Student: A tryptophan sits on a strand of our target, the CutA1 divalent ion tolerance protein from Pterygota, at the site facing this nanobody.

The target is: MGDKIPTPYESGSNSVVFVTTPTKDAARKLARCITEHKLAACVNIIPQIESIYVWEGKVNEDSEYLMMIKTRTERIDELSKYVSENHPYSVAEVISLPIENGNLPYLNWIRETVPEKPVPK

The starting binder is: EVQLVESGGGLVEAGGSLRLSCVASGLTTNNYPMAWFRQVPGQEREFVSHIVWNNGLTYYADSVKGRFTISRDNAKNAMYLQMNELKPDDTAVYYCAASLHPKYTYGDEERIDFWGQGTQVTVSS

A model of the two together, with the target as the first chain:
Amino acid sequence: MGDKIPTPYESGSNSVVFVTTPTKDAARKLARCITEHKLAACVNIIPQIESIYVWEGKVNEDSEYLMMIKTRTERIDELSKYVSENHPYSVAEVISLPIENGNLPYLNWIRETVPEKPVPK
Amino acid sequence: EVQLVESGGGLVEAGGSLRLSCVASGLTTNNYPMAWFRQVPGQEREFVSHIVWNNGLTYYADSVKGRFTISRDNAKNAMYLQMNELKPDDTAVYYCAASLHPKYTYGDEERIDFWGQGTQVTVSS
Repeated sequence: MGDKIPTPYESGSNSVVFVTTPTKDAARKLARCITEHKLAACVNIIPQIESIYVWEGKVNEDSEYLMMIKTRTERIDELSKYVSENHPYSVAEVISLPIENGNLPYLNWIRETVPEKPVPK
Repeated sequence: EVQLVESGGGLVEAGGSLRLSCVASGLTTNNYPMAWFRQVPGQEREFVSHIVWNNGLTYYADSVKGRFTISRDNAKNAMYLQMNELKPDDTAVYYCAASLHPKYTYGDEERIDFWGQGTQVTVSS
């Protein structure tokens, strides 16, 4: 085994992705699947969120779950496709923010856990 | 105007099979979630099955899981419910339903925008 030299973090190379689900089971299933497919390093599931919005002129209020997903920015398109294809809503929410900075061991762990985008042949 | 028309109901012996159809008209996109509900007179309407139109993901009530299969045919704008191993407890009026709500999920009857007229399924013992 060779020596490991920490790679400096490139701002924005990892991202936090947010996905809402109607139930805990939907959040857990998606979280397990995207981590098993190595599309995400970690998913935090935040229970008991309230979502307030207008649809067709009416205020809607839902109790939902928020998935906070950490992954490589370059894999977000694949992640978004996977989530949309496996989500109980007809229009899934998948939005992201780039990670500007953080503690290097955690940021490197994300990079080590989520493979780079495959190179086309 | 949106219309949902069910067909395929009837009388069948226990253990038999039926295939219900629902043809939608007035829906110009394939992005509407669709579902089957059923109702025994004097009882509340019960969720049976749901298909997420855009990705084809399916959901079933526990009482029908493994016996019923929901499917769709986008070219015909139709939804189907294949009912196998029918039991007398499956006797009910079956309704096709559709929702315009982007966050509709199975069992959410309050967000159903369109209902069919229903088709009777009777399972004799």

Tutor: That is target W55, and the site also includes the target loop from H87 to V91. Every structure here is modelled, and every effect on binding is computed from those models, not measured. Numbering is sequential, without an antibody scheme.

Student: In CDR3, K103 lies against target Y53 and Y89 and forms a salt bridge with E64, while T105 touches target P22. Is predicted binding lost with K103T/T105V?

Tutor: Yes, it falls steeply, and no reliable pose emerges. Threonine lacks lysine's reach and charge, a plausible cause, though T105V may contribute.

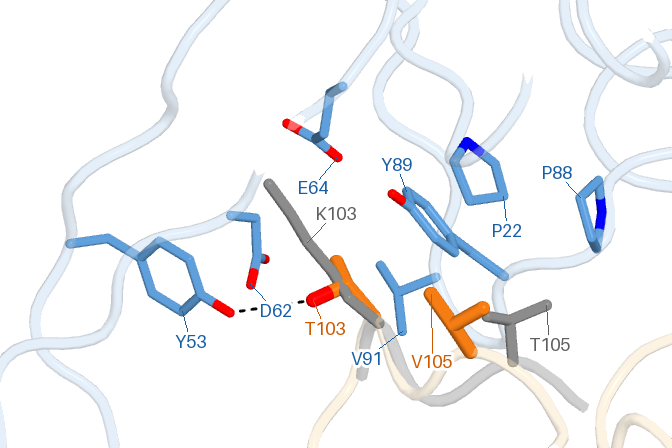
K103T/T105V near target P22, Y53, E64 and Y89, with old side chains gray, new ones orange and target residues blue. The close-ups each come from a single predicted structure, whose polar contacts are dashed; the text goes by what most predictions agree on, which may be fewer bonds.

Student: Binder N31 grazes target S90, and L100 grazes target W55 and E56. P102 rests on target W55 and V91, with backbone hydrogen bonds to S90 and V91. Should N31S/L100M/P102V bind worse?

Tutor: No, the prediction is about the same. V102 keeps the W55 contact, but its backbone bonds go, as does the bond from binder H101 to target Y53. The contacts don't explain why this costs so little.

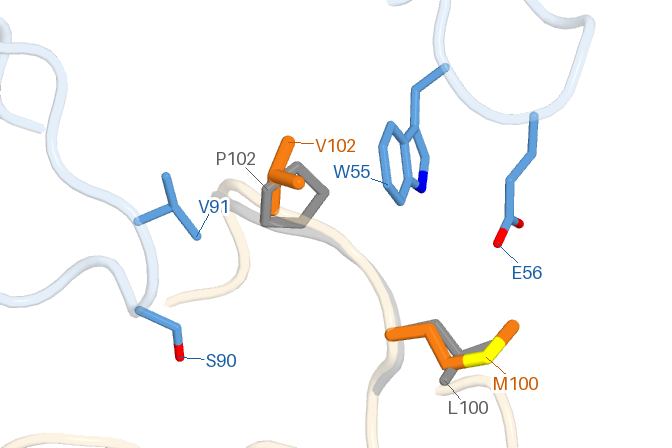
L100M/P102V beside target W55, E56, S90 and V91.

Student: If we introduce L100P/P102Y at those same positions facing W55, should we expect improvement?

Tutor: No, expect no meaningful change, so the start remains the parent. Y102 adds packing on target Y53 but lacks the backbone bond to V91, perhaps an even trade. P100 stays marginal.

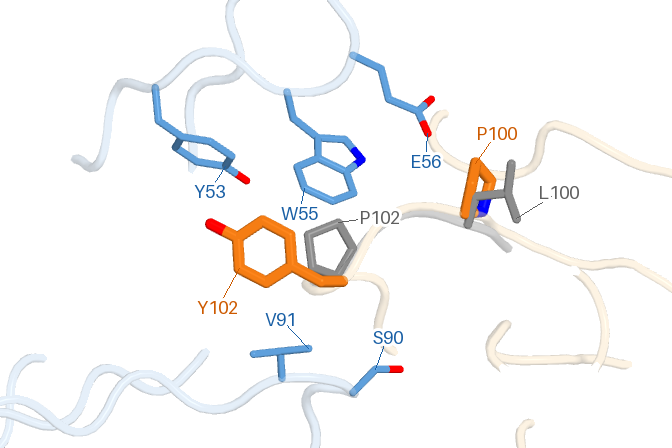
L100P/P102Y beside target Y53, W55, E56 and V91.

Student: At that pair again, is binding lost with L100T/P102N?

Tutor: No, predicted binding improves, and this becomes the parent. T100 hydrogen-bonds to target E56, while N102 keeps the packing and the S90 bond. Binder T105 also gains target Y89, and binder Y106 reaches target P22 and T23. A hydroxyl probably suits the carboxylate better than leucine does, but neither mutation is tested alone.

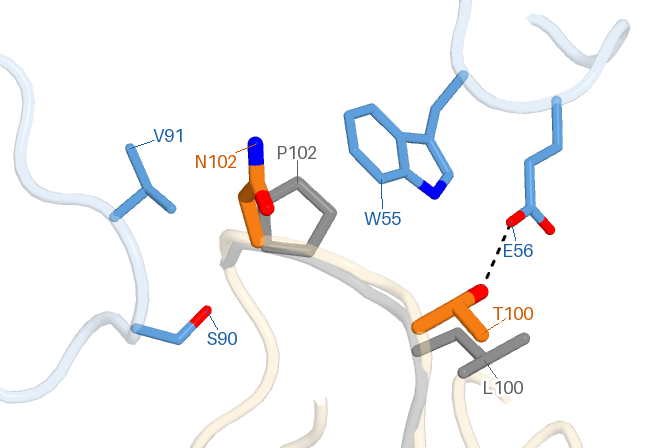
L100T/P102N beside target W55, E56, S90 and V91.

Student: Binder L57 now touches target N86, N102 covers target W55 and V91, and T105 meets target P22 and Y89. Should L57G/N102G/T105I bind worse than the parent?

Tutor: Yes, far worse by prediction, with no dependable placement. The glycines remove packing and may loosen both loops, or isoleucine may crowd its neighbours.

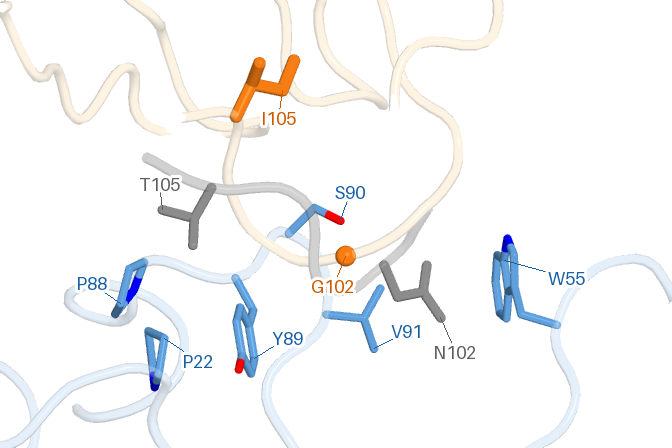
N102G/T105I laid onto the parent's pose, near target P22, W55, Y89 and V91.

Student: Binder Y104 skims target P88 and Y89. R111 hydrogen-bonds to target Y53 and N60 and pairs with D62. Should we expect Y104R/R111Y to help?

Tutor: No, expect a large decline, and the pose is uncertain. Tyrosine cannot replace arginine's charge and spread of hydrogen-bond donors, so I suspect R111Y, without excluding Y104R.

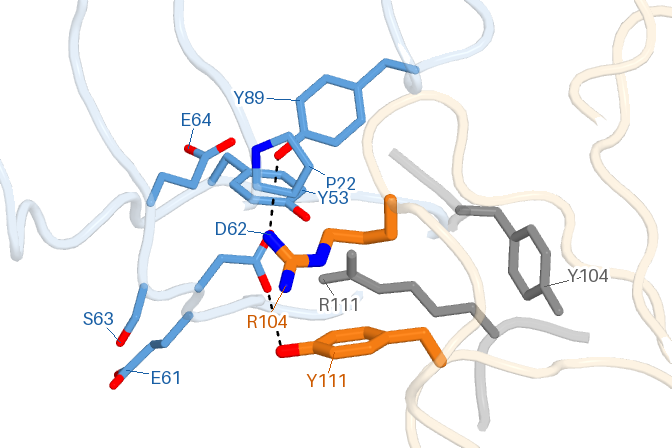
Y104R/R111Y near target Y53, D62, E64 and Y89.

Student: Binder Y59 rests on target P88, N102 lies on target W55 and V91, and D113 sits near the like-charged target E56. Is binding lost with Y59L/N102S/D113N?

Tutor: No, it is predicted to hold, and the parent stays. L59 lets go of P88, and binder L57 of N86. However, S102 keeps its packing and bonds further to S90, binder V52 meets S90, and T100's backbone bonds to W55. These gains and the removed repulsion may offset the losses.

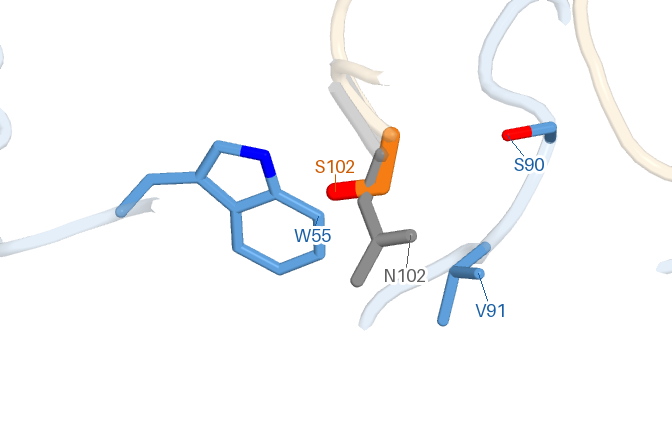
N102S beside target W55, S90 and V91.

Student: Binder P33 brushes target S90, N102 sits as before, and Y106 lies against target P22 and T23. Should P33A/N102A/Y106R bind worse?

Tutor: No, it is predicted to bind far better, and becomes the parent. A102 keeps the packing and makes backbone bonds to both S90 and V91. In CDR1, N31 now meets V91 and Y32's backbone bonds to S90, though A33 remains peripheral. R106 has no steady partner. The alanines may let both loops settle against the target, but the credit cannot be divided.

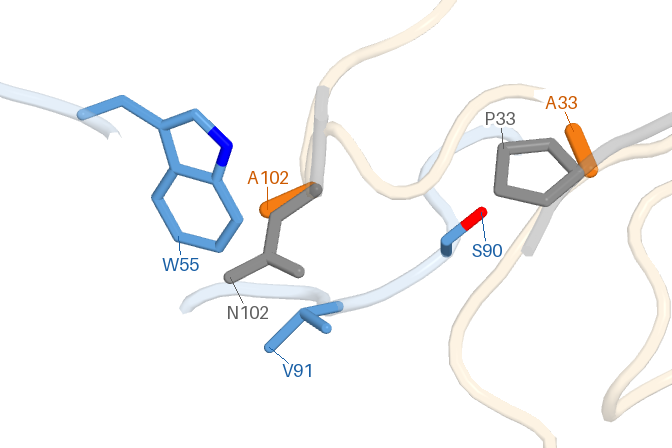
P33A/N102A beside target W55, S90 and V91.

Student: With N31 on target V91, and T105 on target P22 and Y89, should N31G/T105P improve the binder?

Tutor: No, expect a decline. Both new residues make only glancing contact, and binder N54 loses its bond to the S90 backbone. Reduced packing is a likely cause, and proline may also bend CDR3.

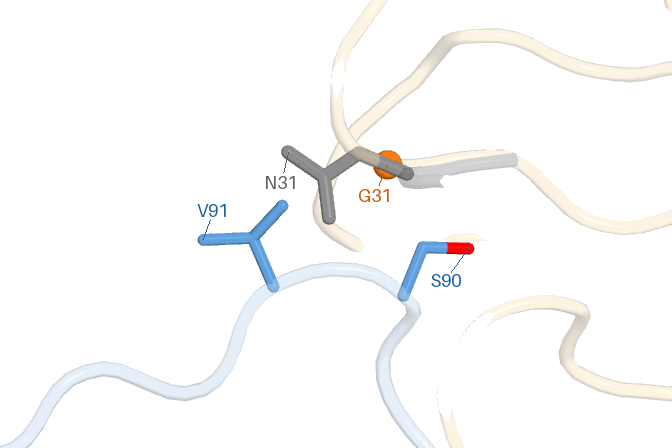
N31G beside target S90 and V91.

Student: Binder A33 grazes target S90. In CDR2, L57 covers target N86 and H87, and Y59 covers target P88. Is binding lost with A33V/L57K/Y59D?

Tutor: Yes, predicted binding drops sharply. V33 presses on S90 and K57 bonds to the target backbone at S84, H87 and Y89. But D59 leaves P88, and binder N31, Y32 and N54 lose their holds on V91 and S90. The new contacts apparently cannot repay those displaced.

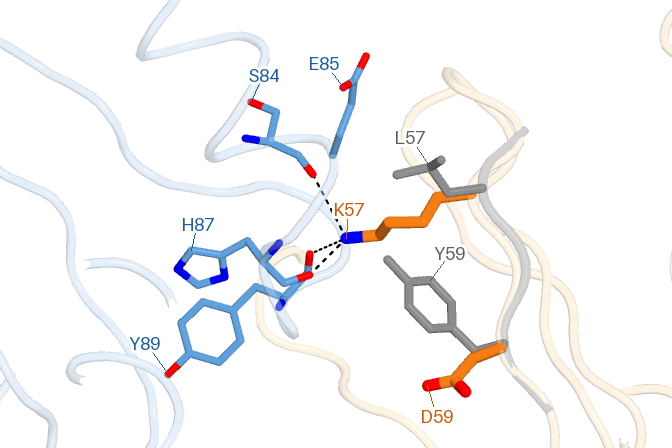
L57K/Y59D near target S84, E85, H87 and Y89, with the parent laid onto the new pose.

Student: Y59 lies on target P88, and Y104 only skims P88 and Y89. Should the Y59R/Y104V candidate bind worse?

Tutor: Yes, the prediction is much worse. R59 finds no lasting contact, and V104 hardly reaches P88. Aromatic rings stack well on proline, but the candidate with Y59L lost that contact and held level. Arginine's charge, the missing Y104 ring or a lack of compensating gains may therefore matter.

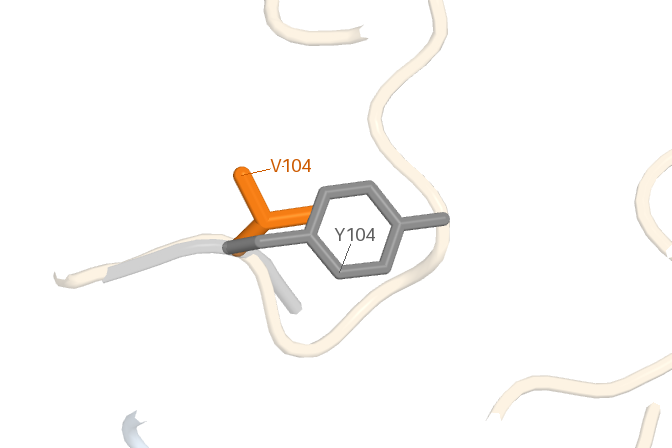
Y104V, with no target residue close enough to draw.

Student: Binder V52 lightly touches target P88 to S90, while L57 and Y59 cover target N86 to P88. Should we expect a gain from V52T/L57P/Y59H?

Tutor: No, expect a large loss, with no convincing pose. Proline may distort CDR2, while the other mutations make its packing surface more polar.

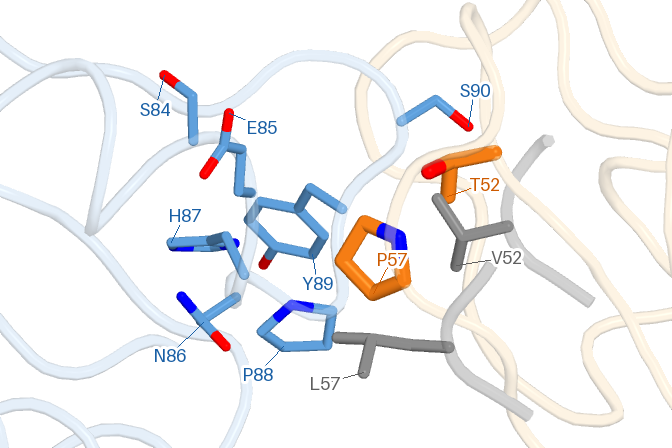
V52T/L57P along target S84 to S90.

Student: Binder N55 bonds to the backbone of target S84 and H87 and leans on E85, and T100 bonds to target E56. Is binding lost with N55M/T100I?

Tutor: Yes, computed binding is far weaker, and the binder cannot be placed reliably. Neither hydrophobic side chain can donate those hydrogen bonds, so either could be responsible.

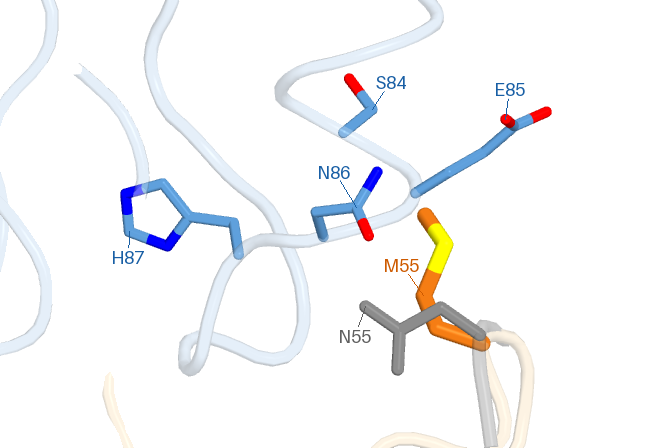
N55M beside target S84, E85, N86 and H87.

Student: Binder A102 rests on target W55 and V91, and D113 is still near target E56. Should A102L/D113N bind worse?

Tutor: No, expect about the same, so we keep the parent. L102 preserves the packing and backbone bonds, suggesting room for a larger side chain. N113 hydrogen-bonds to E56, without an evident net benefit.

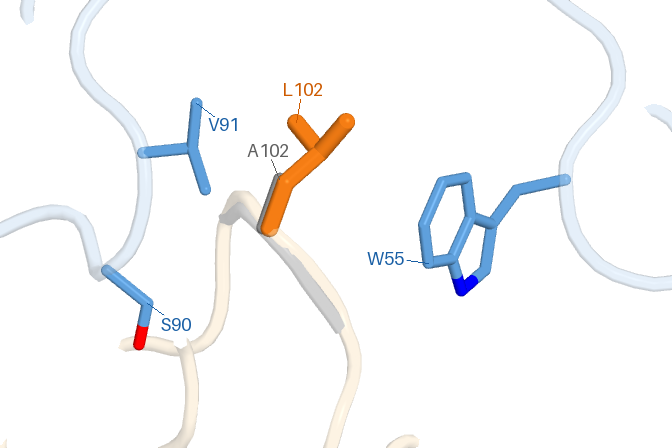
A102L beside target W55, S90 and V91.

Student: T29 in CDR1 has no steady partner, and D113 faces target E56. If we introduce T29D/D113S, should the binder improve?

Tutor: Yes, improvement is expected, and both mutations carry forward. Neither new residue holds the target, but T100's backbone bonds to W55, and binder H101 packs against target N60. Relieving repulsion may help, though both candidates with D113N also removed that charge and stayed level. Serine's smaller size or T29D could contribute.

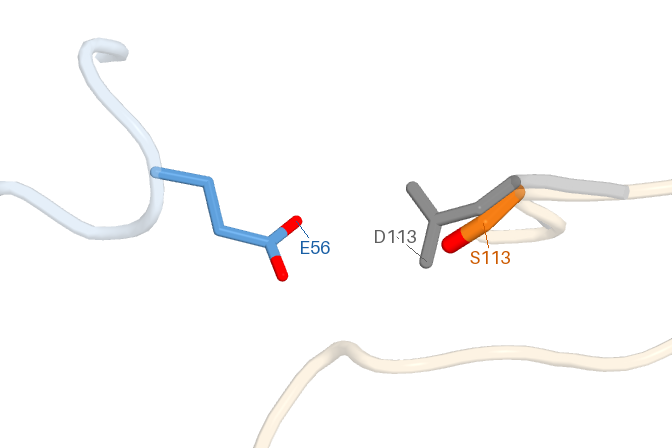
D113S beside target E56.

Student: Binder H101 lies against target Y53, W55 and N60, bonding to N60. A102 pairs with the backbone of target S90 and V91, and K103 bridges to target E64 beside Y53 and Y89. Is binding lost with H101Q/A102G/K103Y?

Tutor: Yes, a severe loss is predicted, with no trustworthy pose. Removing the histidine ring, alanine's methyl and lysine's charge together probably dismantles the centre of the interface.

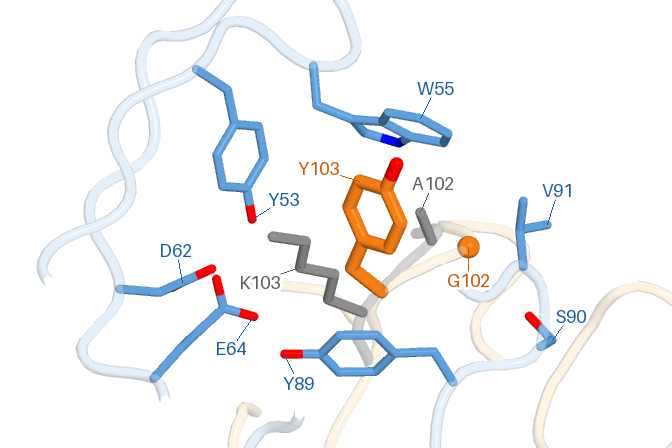
A102G/K103Y near target Y53, W55, E64, Y89 and V91.

Student: Which design comes out best, and what does this target want?

Tutor: The best carries T29D/P33A/L100T/P102A/Y106R/D113S. Its modelled interface is confident, and its predicted binding is far better than the start's.

Its sequence is: EVQLVESGGGLVEAGGSLRLSCVASGLTDNNYAMAWFRQVPGQEREFVSHIVWNNGLTYYADSVKGRFTISRDNAKNAMYLQMNELKPDDTAVYYCAASTHAKYTRGDEERISFWGQGTQVTVSS

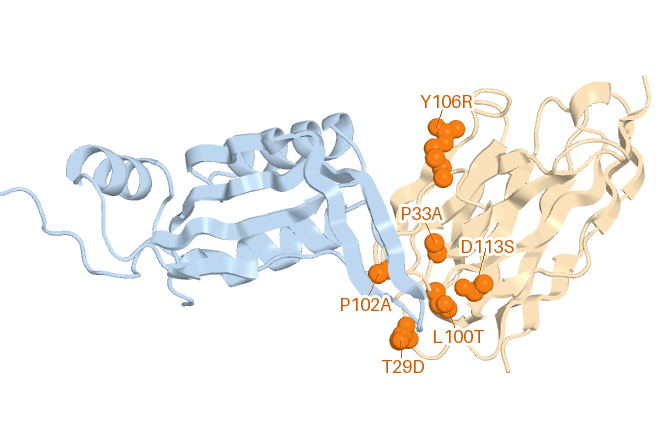
The final complex, with the target pale blue, the binder pale orange and side chains that differ from the start as orange spheres.

Tutor: The predictions favor a CDR3 that covers target Y53, W55 and Y89 while answering the nearby acids. That means histidine at 101, positive K103 and R111 for target E64 and D62, a hydroxyl at 100 for target E56, and perhaps a small neutral residue at 113. T105 covers target P22. Binder position 102 tolerates varied side chains, with alanine in the best design pairing its backbone with target S90 and V91.

Along target S84 to V91, they favor hydrogen bonds from binder N54, N55 and the Y32 backbone, with packing from N31, L57 and Y59. They discourage glycine at 102, proline at 57 or 105, charge at 59, and stripping away the polar anchors. Each of these preferences is inferred from mutations made in combination.